# A minibinder against enoyl-CoA hydratase from Hoyosella subflava

The target was an enoyl-CoA hydratase from Hoyosella subflava, possibly a single domain of the enzyme. Its site comprised a strand at T7–A10 with its flanking loops, a helical surface running from A70 to R100, and the C-terminal loop.

Target sequence: MLCNQITVAAENAQFIQYEVSRGLFPFGGGTVRWPLAAGTHNAYRYMLTGEPFDAAEAHRIGIVQQVVLATECLPAAIEMAQKIAMQAPLGVQAVLRNTRLAEARGSDAALGRLRREIVKIFLSKDIRRGLKAFQERRPARFEGN

Starting binder, 63 residues: MLFFAINVDHYPDGSALVMTDVVEEKDLEAARAAVRQDDNTETILVQFDGDKPAEIHRFPAGQ

In silico complex, binder last:
């Protein structure tokens, strides 16, 4: 189950949701994913017109988070993964759970879970590892407990 | 366990999209099942130890 997506696009990437020009609609999931990423009005502009757009426009409206040369896309994505891997796993997991809850059940449900999520973190060993690293002016090393 | 799913879409014009997803699953088999895969998508599943990759599993596009 894929729940979060960070997209790196090549500078020469082209984007289109052309289905309406063929008597169809974006039935592969675009009507859900694109409004979430770009906002409904930006998504309408491209899904209702069938107009193509480039990587720069995709970045501007929020469908793409980074634009690089094609040969640099994979290294950039790996670097992003490394940055996430260095963070506290319990914190990363809480972000993923709570944002999924907001998407699936709405903001009130997600807001209602915040206390439970933060209490788990405050009882963790990793919160102390982070505090100690901060006091010692060094990067923290987390263990996910 | 956290897995980092790096999905690489290649296109005939030489362009590419690379998507990074973080998935929480009990093991590699479950993580593989959770990631989306289509004909032009290569998937790389990575687990890290700190900032170092500990296990790397590649699933080629269309194969």
């Amino acid at each position: 189950m894929l729940c979060n997506q960070i997209t790196v696009a090549a500078e020469n990437a082209q984007f289109i949701q052309y289905e309406v020009s063929r008597g169809l609609f974006p039935f592969g999931g675009g009507t859900v994913r694109w409004p979430l990423a770009a906002g409904t009005h930006n998504a309408y502009r491209y899904m209702l017109t069938g107009e193509p757009f480039d990587a720069a426009e995709a970045h501007r409206i929020g469908i793409v988070q980074q634009v690089v040369l094609a040969t640099e896309c994979l290294p950039a994505a790996i670097e992003m993964a490394q940055k996430i891997a260095m963070q506290a796993p319990l914190g990363v997991q809480a972000v993923l759970r709570n944002t999924r809850l907001a998407e699936a059940r709405g903001s009130d449900a997600a807001l209602g879970r915040l206390r439970r999520e933060i209490v788990k973190i405050f009882l963790s060993k990793d919160i102390r590892r982070g505090l100690k690293a901060f006091q010692e002016r060094r990067p923290a090393r987390f263990e996910g407990n | 366990m956290l897995f980092f799913a790096i999905n690489v879409d290649h296109y005939p014009d030489g362009s590419a999209l690379v998507m990074t997803d973080v998935v929480e699953e009990k093991d590699l088999e479950a993580a593989r099942a959770a990631v989306r895969q289509d004909d032009n998508t290569e998937t790389i599943l990575v687990q890290f130890d700190g900032d170092k990759p500990a296990e790397i599993h590649r699933f080629p596009a269309g194969q």

All structures and effects on binding described here were computed, not measured. A script chose the mutations, all in the binder, and each design was compared with the parent sequence, meaning the best design up to that point.

## The pairing strand

Design 1 introduced V22I into the binder's second strand, which paired with the target strand. The valine had rested against target I84 and L96. The modelled interaction got weaker, and the mutation was dropped. Isoleucine kept both partners, while binder F4 and V18 lost contact with target A85 and L74, so the extra methyl group may have disturbed packing elsewhere.

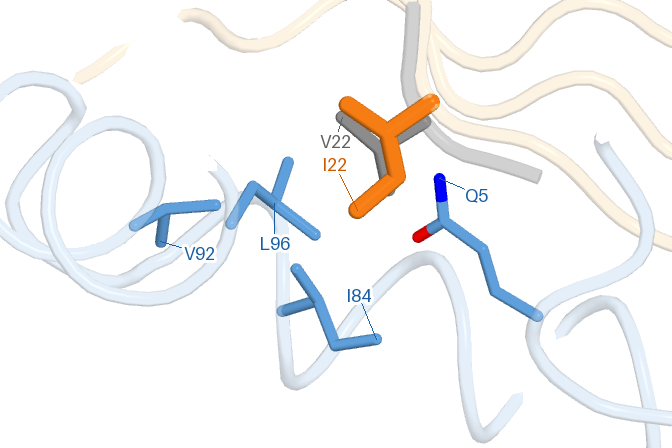
V22I near target I84 and L96, with the old side chain in gray, the new one in orange and target residues in blue. Here and below, any dashes link polar atoms that lie close in one sampled model; the text follows the consensus of the predictions, so the two can differ.

Design 2 combined S15V, V18E and D21E. Binder S15 had touched target N12 and A13, and D21 target L2, N4 and Q5. Binder V18 had paired with target V8 and contacted C73, L74 and A77. This set weakened the modelled interaction and was discarded. The pose changed, with V15 taking over the partners of V18 and both glutamates left with marginal contacts. The strand may have slid to keep a charge off the nonpolar patch, although no mutation was tested alone.

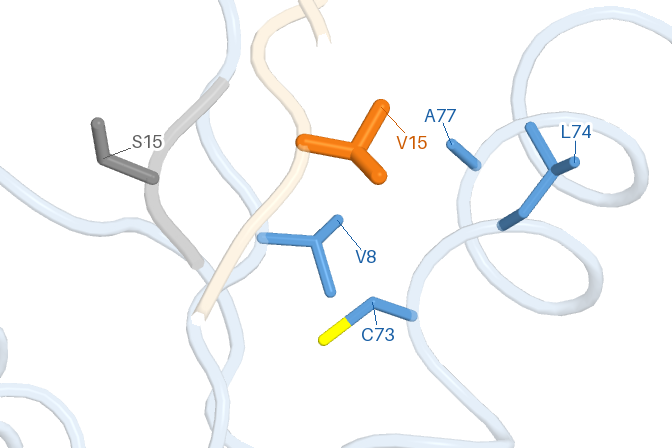
S15V with target V8, C73, L74 and A77, the old binder superimposed on the new pose.

## The edges and center of the binder sheet

Design 3 made H10R in the first strand, where histidine had no consistent target contact. The modelled interaction became stronger, and this became the parent sequence. Arginine only grazed target L74, so the contacts did not explain the gain.

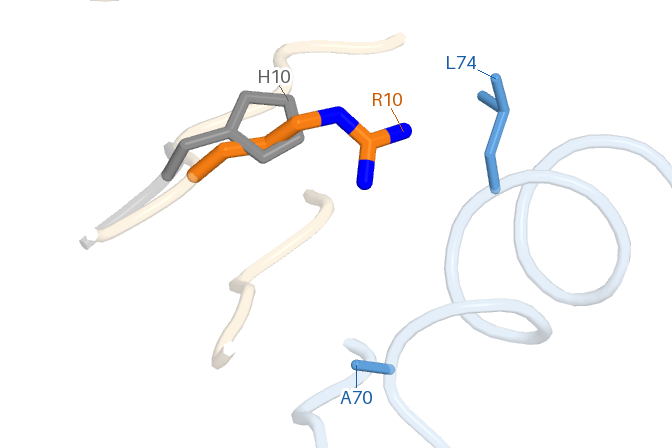
H10R beside target A70 and L74.

Design 4 applied V22I to the new parent, again replacing a valine next to target I84 and L96. The modelled interaction was essentially unchanged, and valine stayed. Isoleucine retained both contacts and added a backbone hydrogen bond to target R100, without evident benefit.

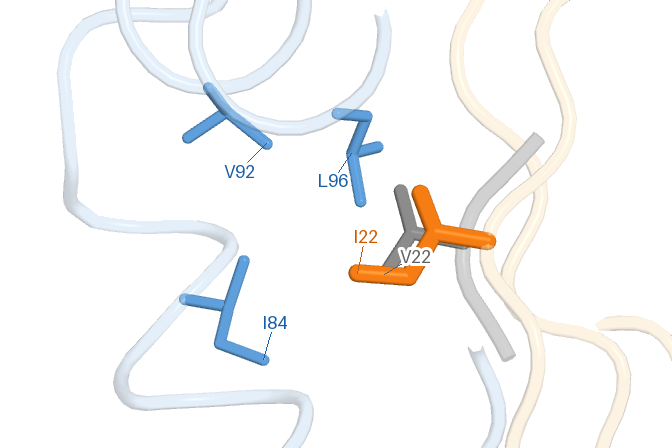
V22I among target I84, V92 and L96.

In design 5, D51E lengthened a binder loop residue that had lain against target M86. The modelled interaction got much weaker, and the change was rejected. Glutamate formed a salt bridge with target R141, but binder F4, V18 and M19 lost contacts with target A85, L74 and T7. In this parent, an exposed ion pair may have been poor compensation for rearranged packing.

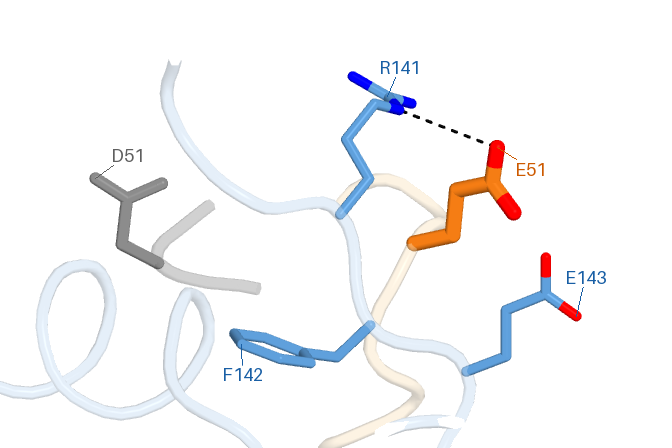
D51E with target R141, F142 and E143, the old binder overlaid on the new pose.

Design 6 tested T20S. The threonine had paired with target I6 and hydrogen-bonded to the backbone of target A77. A weaker modelled interaction resulted, so threonine was kept. Serine preserved the pairing but lost the bond to A77, and binder V18 moved off target L74 and A77. Threonine's branched side chain probably supported the strand and oriented its hydroxyl better.

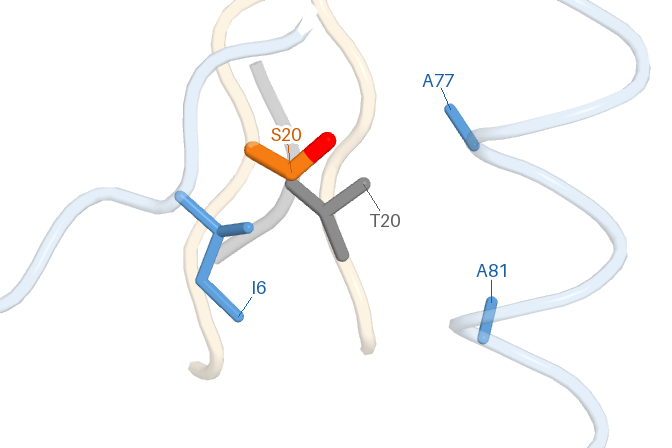
T20S near target I6, A77 and A81.

Design 7 introduced F4W in the first strand, where phenylalanine had contacted target A81, I84 and A85. This strengthened the modelled interaction and was carried forward. The pose shifted, and tryptophan touched target N4, I6, I84 and L96, while binder I6 gained target A77 and M80 but lost I78. The larger ring plausibly filled the space between the target's N-terminal segment and its helices more completely.

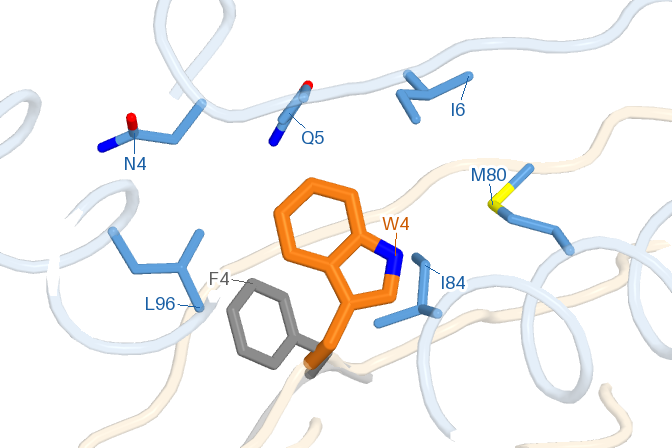
F4W among target N4, I6, M80, I84 and L96, the old binder superimposed on the new pose.

## Contacts along the target helices and strand

Design 8 carried R58Q in the fourth strand, where arginine had leaned on target I78. The modelled interaction held steady, and the parent sequence was retained. Glutamine hardly reached I78, suggesting that this peripheral contact contributed little.

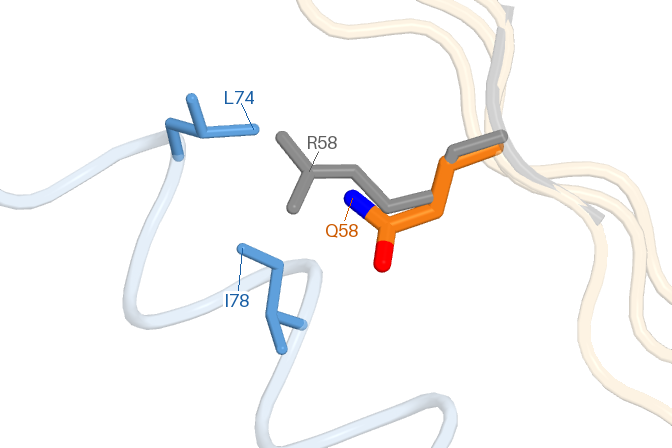
R58Q beside target L74 and I78.

Design 9 joined V22I, D51E and R58Q. In the parent, binder V22 touched target N4, L96 and R100, D51 touched target N145, and R58 touched target I78. Together they weakened the modelled interaction and were not kept. I22 lost N4, E51 stayed at N145, and Q58 made only glancing contacts. Binder L17 and T20 also lost target T7 and M80, pointing to a looser second strand.

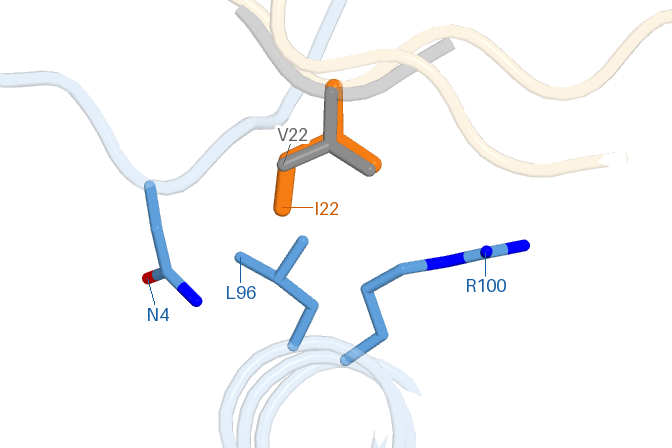
V22I with target N4, L96 and R100.

Design 10 isolated V22I in the same parent, at the position facing target N4, L96 and R100. No appreciable change in the modelled interaction followed, and it was not adopted. Isoleucine kept L96 and R100 but lost N4. This mutation alone therefore did not account for design 9.

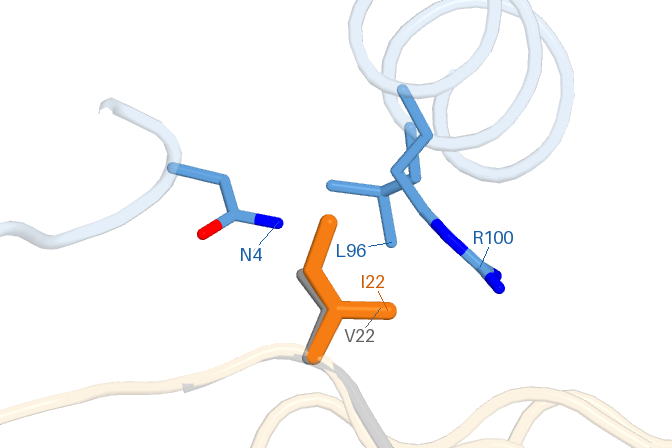
V22I as a single mutation, near target N4, L96 and R100.

Design 11 grouped V22I with E42D and D51E. Besides the valine's contacts with target N4, L96 and R100, this involved those of binder E42 with target L74 and binder D51 with target N145. The modelled interaction remained about the same, as did the choice of parent. Both acidic residues kept their partners, and I22 exchanged N4 for Q5. D51E was thus not always costly.

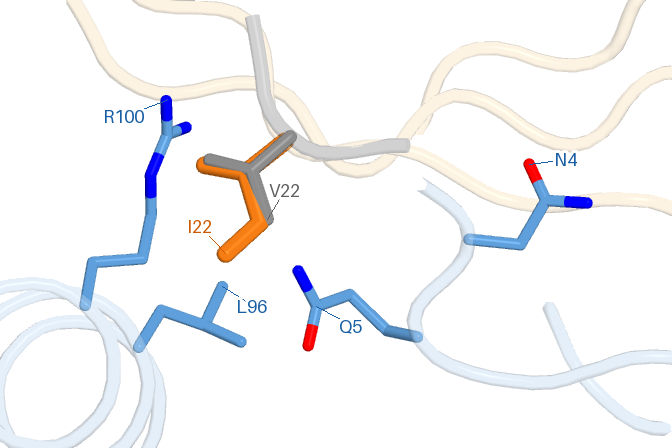
V22I with target N4, Q5, L96 and R100.

Design 12 comprised R10W, A16G and I44H. Binder R10 had skimmed target A70 and L74, A16 had paired with target A10 and touched A70 and C73, and I44 had covered target A77 and I78. The modelled interaction weakened sharply, and all three were discarded. In a shifted pose, W10 scarcely met A70, G16 kept only its backbone pairing, and H44 moved to L74. Binder W4 also lost target N4 and L96. Reduced nonpolar packing was a likely cause, though it could not be assigned to one mutation.

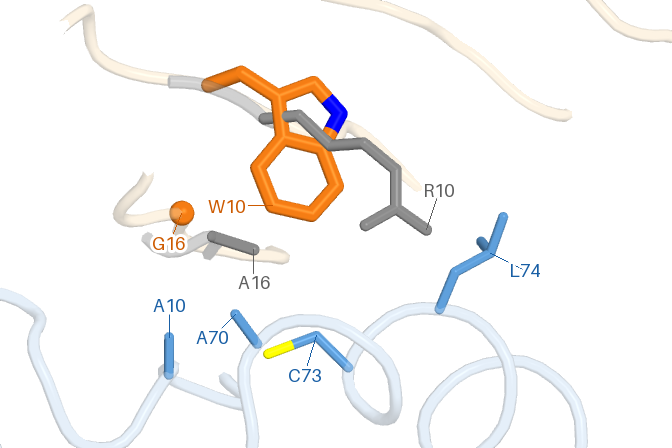
A16G and R10W near target A10, A70, C73 and L74.

In design 13, L17F replaced a leucine lying over target T7, A9 and F15. The modelled interaction was about as strong as before, and leucine remained. Phenylalanine traded T7 for A13 while keeping the others, suggesting room for a ring but no advantage from it.

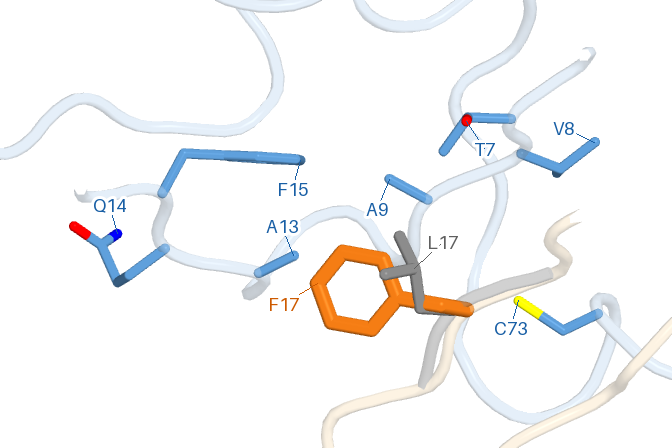
L17F with target T7, A9, A13 and F15.

Design 14 combined V22I, E42D and R58Q, at positions that had contacted target N4, L96 and R100, target L74, and target I78, respectively. The modelled interaction got stronger, and all three entered the parent sequence. I22 retained only L96, D42 stayed on L74, and Q58 brushed I78. Binder V18 and T20 gained backbone hydrogen bonds with target T7 and Q5, so altered strand pairing may have helped. V22I and R58Q had each been neutral in the same parent, but E42D was never tested alone, leaving the credit with the combination.

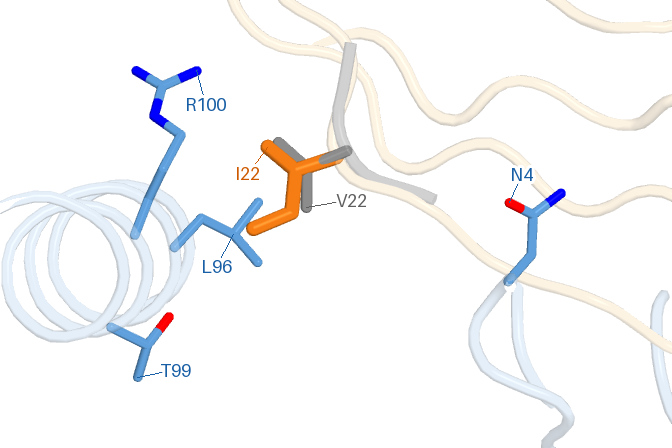
V22I near target N4, L96, T99 and R100.

## The ends of the pairing strand and the binder loop

Design 15 introduced L17I, E24V and A54V. Binder L17 had contacted target A9 and F15, E24 had formed a salt bridge with target R100, and A54 had touched target A85. The modelled interaction was far weaker, and the set was rejected. The pose shifted, I17 kept only F15, V24 barely reached target Q93, and V54 had no stable partner. Loss of the salt bridge or of close packing could have been responsible.

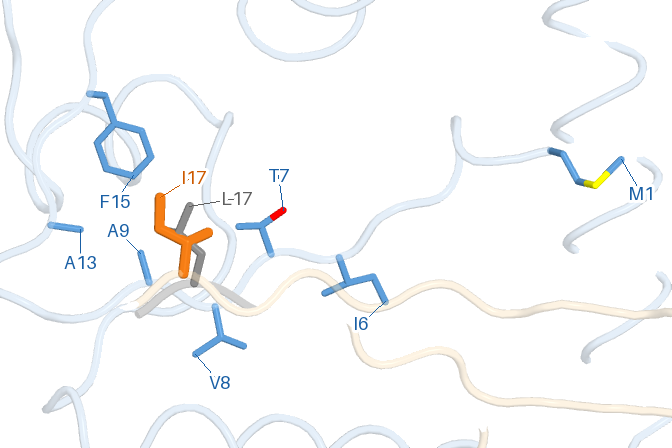
L17I with target T7, A9, A13 and F15.

Design 16 tested A16L, enlarging the alanine that paired with target A10 and faced A70 and C73. This weakened the modelled interaction, so alanine was retained. Leucine had the same partners, but binder V8 lost target C73. The space was probably too shallow to take leucine without displacing a neighbor.

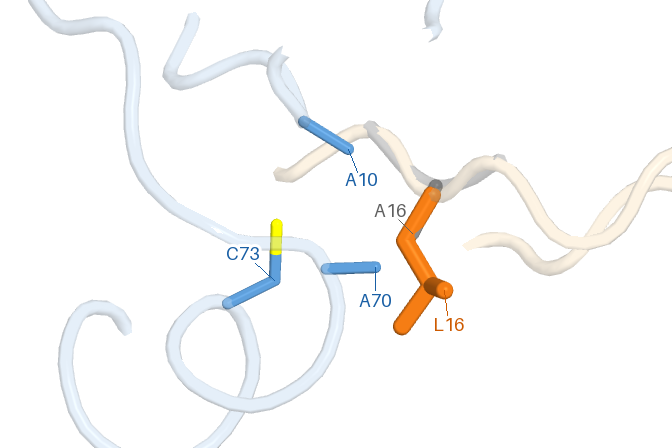
A16L against target A10, A70 and C73.

Design 17 combined A16L, at that same site, with E24D and K52P. Binder E24 had been paired with target R100, and K52 had made a backbone hydrogen bond with target E143. A much weaker modelled interaction followed, and none was kept. L16 held its contacts, but the shorter D24 lost the salt bridge, and P52, which lacks an amide hydrogen, made no lasting contact. Either loss could explain the larger decline than with A16L alone.

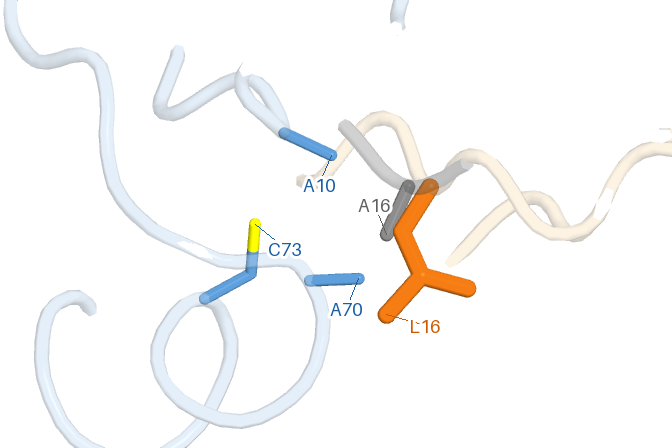
A16L from the triple mutant, with target A10, A70 and C73.

Design 18 made G14Q, where glycine had only skirted target N12 and A70. The modelled interaction hardly changed, and the parent sequence stood. Position 14 gained a backbone hydrogen bond to N12, which at this edge of the interface apparently added little.

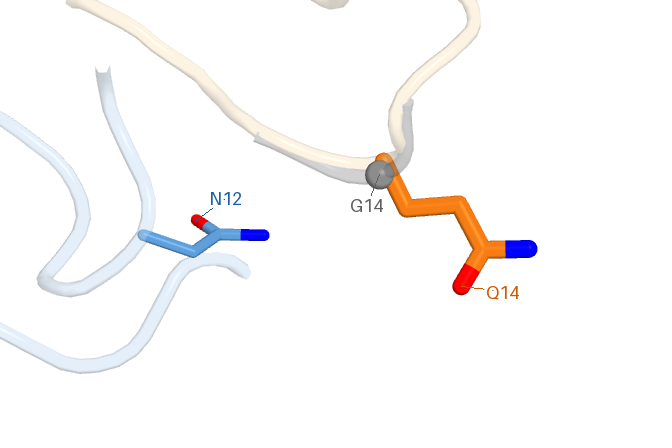
G14Q beside target N12.

Design 19 brought together A16G, L17W and F48L. Binder A16 had touched target A70 and C73, L17 target A9 and F15, and F48 target P89, V92 and Q93. The modelled interaction grew weaker, and the mutations were dropped. W17 added T7 and A13, but G16 kept only its pairing with target A10. L48 packed against V92 alone, with a backbone hydrogen bond to Q93. The two smaller residues may have cost more than tryptophan recovered.

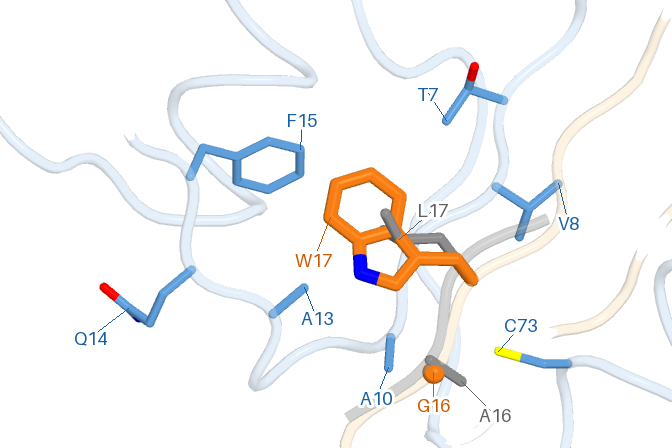
L17W and A16G with target T7, A10, A13, F15 and C73.

## The interface as a whole

Design 14 was the best overall, carrying F4W, H10R, V22I, E42D and R58Q. Its modelled interaction was far stronger than that of the starting binder, and its interface was predicted with confidence.

Final sequence: MLFWAINVDRYPDGSALVMTDIVEEKDLEAARAAVRQDDNTDTILVQFDGDKPAEIHQFPAGQ

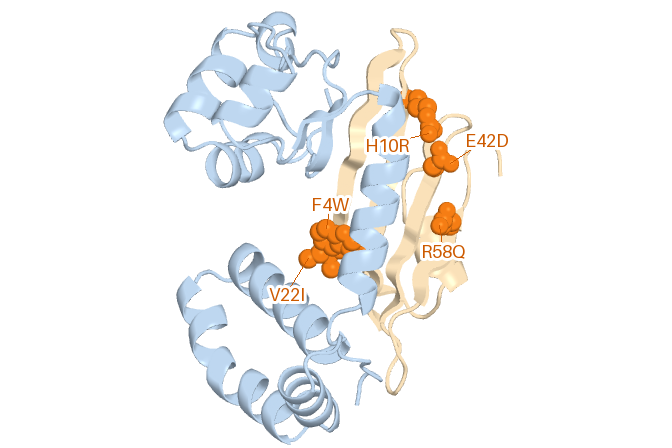
The final complex, with the target in pale blue, the binder in pale orange and side chains that differ from the start as orange spheres.

The predictions favored a binder strand paired with target Q5–A10 through positions 16, 18 and 20. Alanine suited position 16 against target A70 and C73, valine position 18 against C73 and A77, and threonine was preferred to serine at 20. Over the target helices, they favored tryptophan at binder position 4, against M80, I84 and L96. Nonpolar binder residues I6, I44 and F48 extended this surface, although none was mutated alone. Position 17 accepted leucine or phenylalanine, and the preference between valine and isoleucine at 22 depended on context. Arginine was favored over histidine at 10, for unclear reasons.

On the evidence of combined mutations only, the predictions also favored keeping binder E24 for target R100, keeping the backbone bond from position 52 to target E143, and avoiding glycine at 16 or charge at 18. Single mutations argued against leucine at 16 and, in one parent, glutamate at 51. A new peripheral hydrogen bond or salt bridge was not by itself enough to strengthen predicted binding.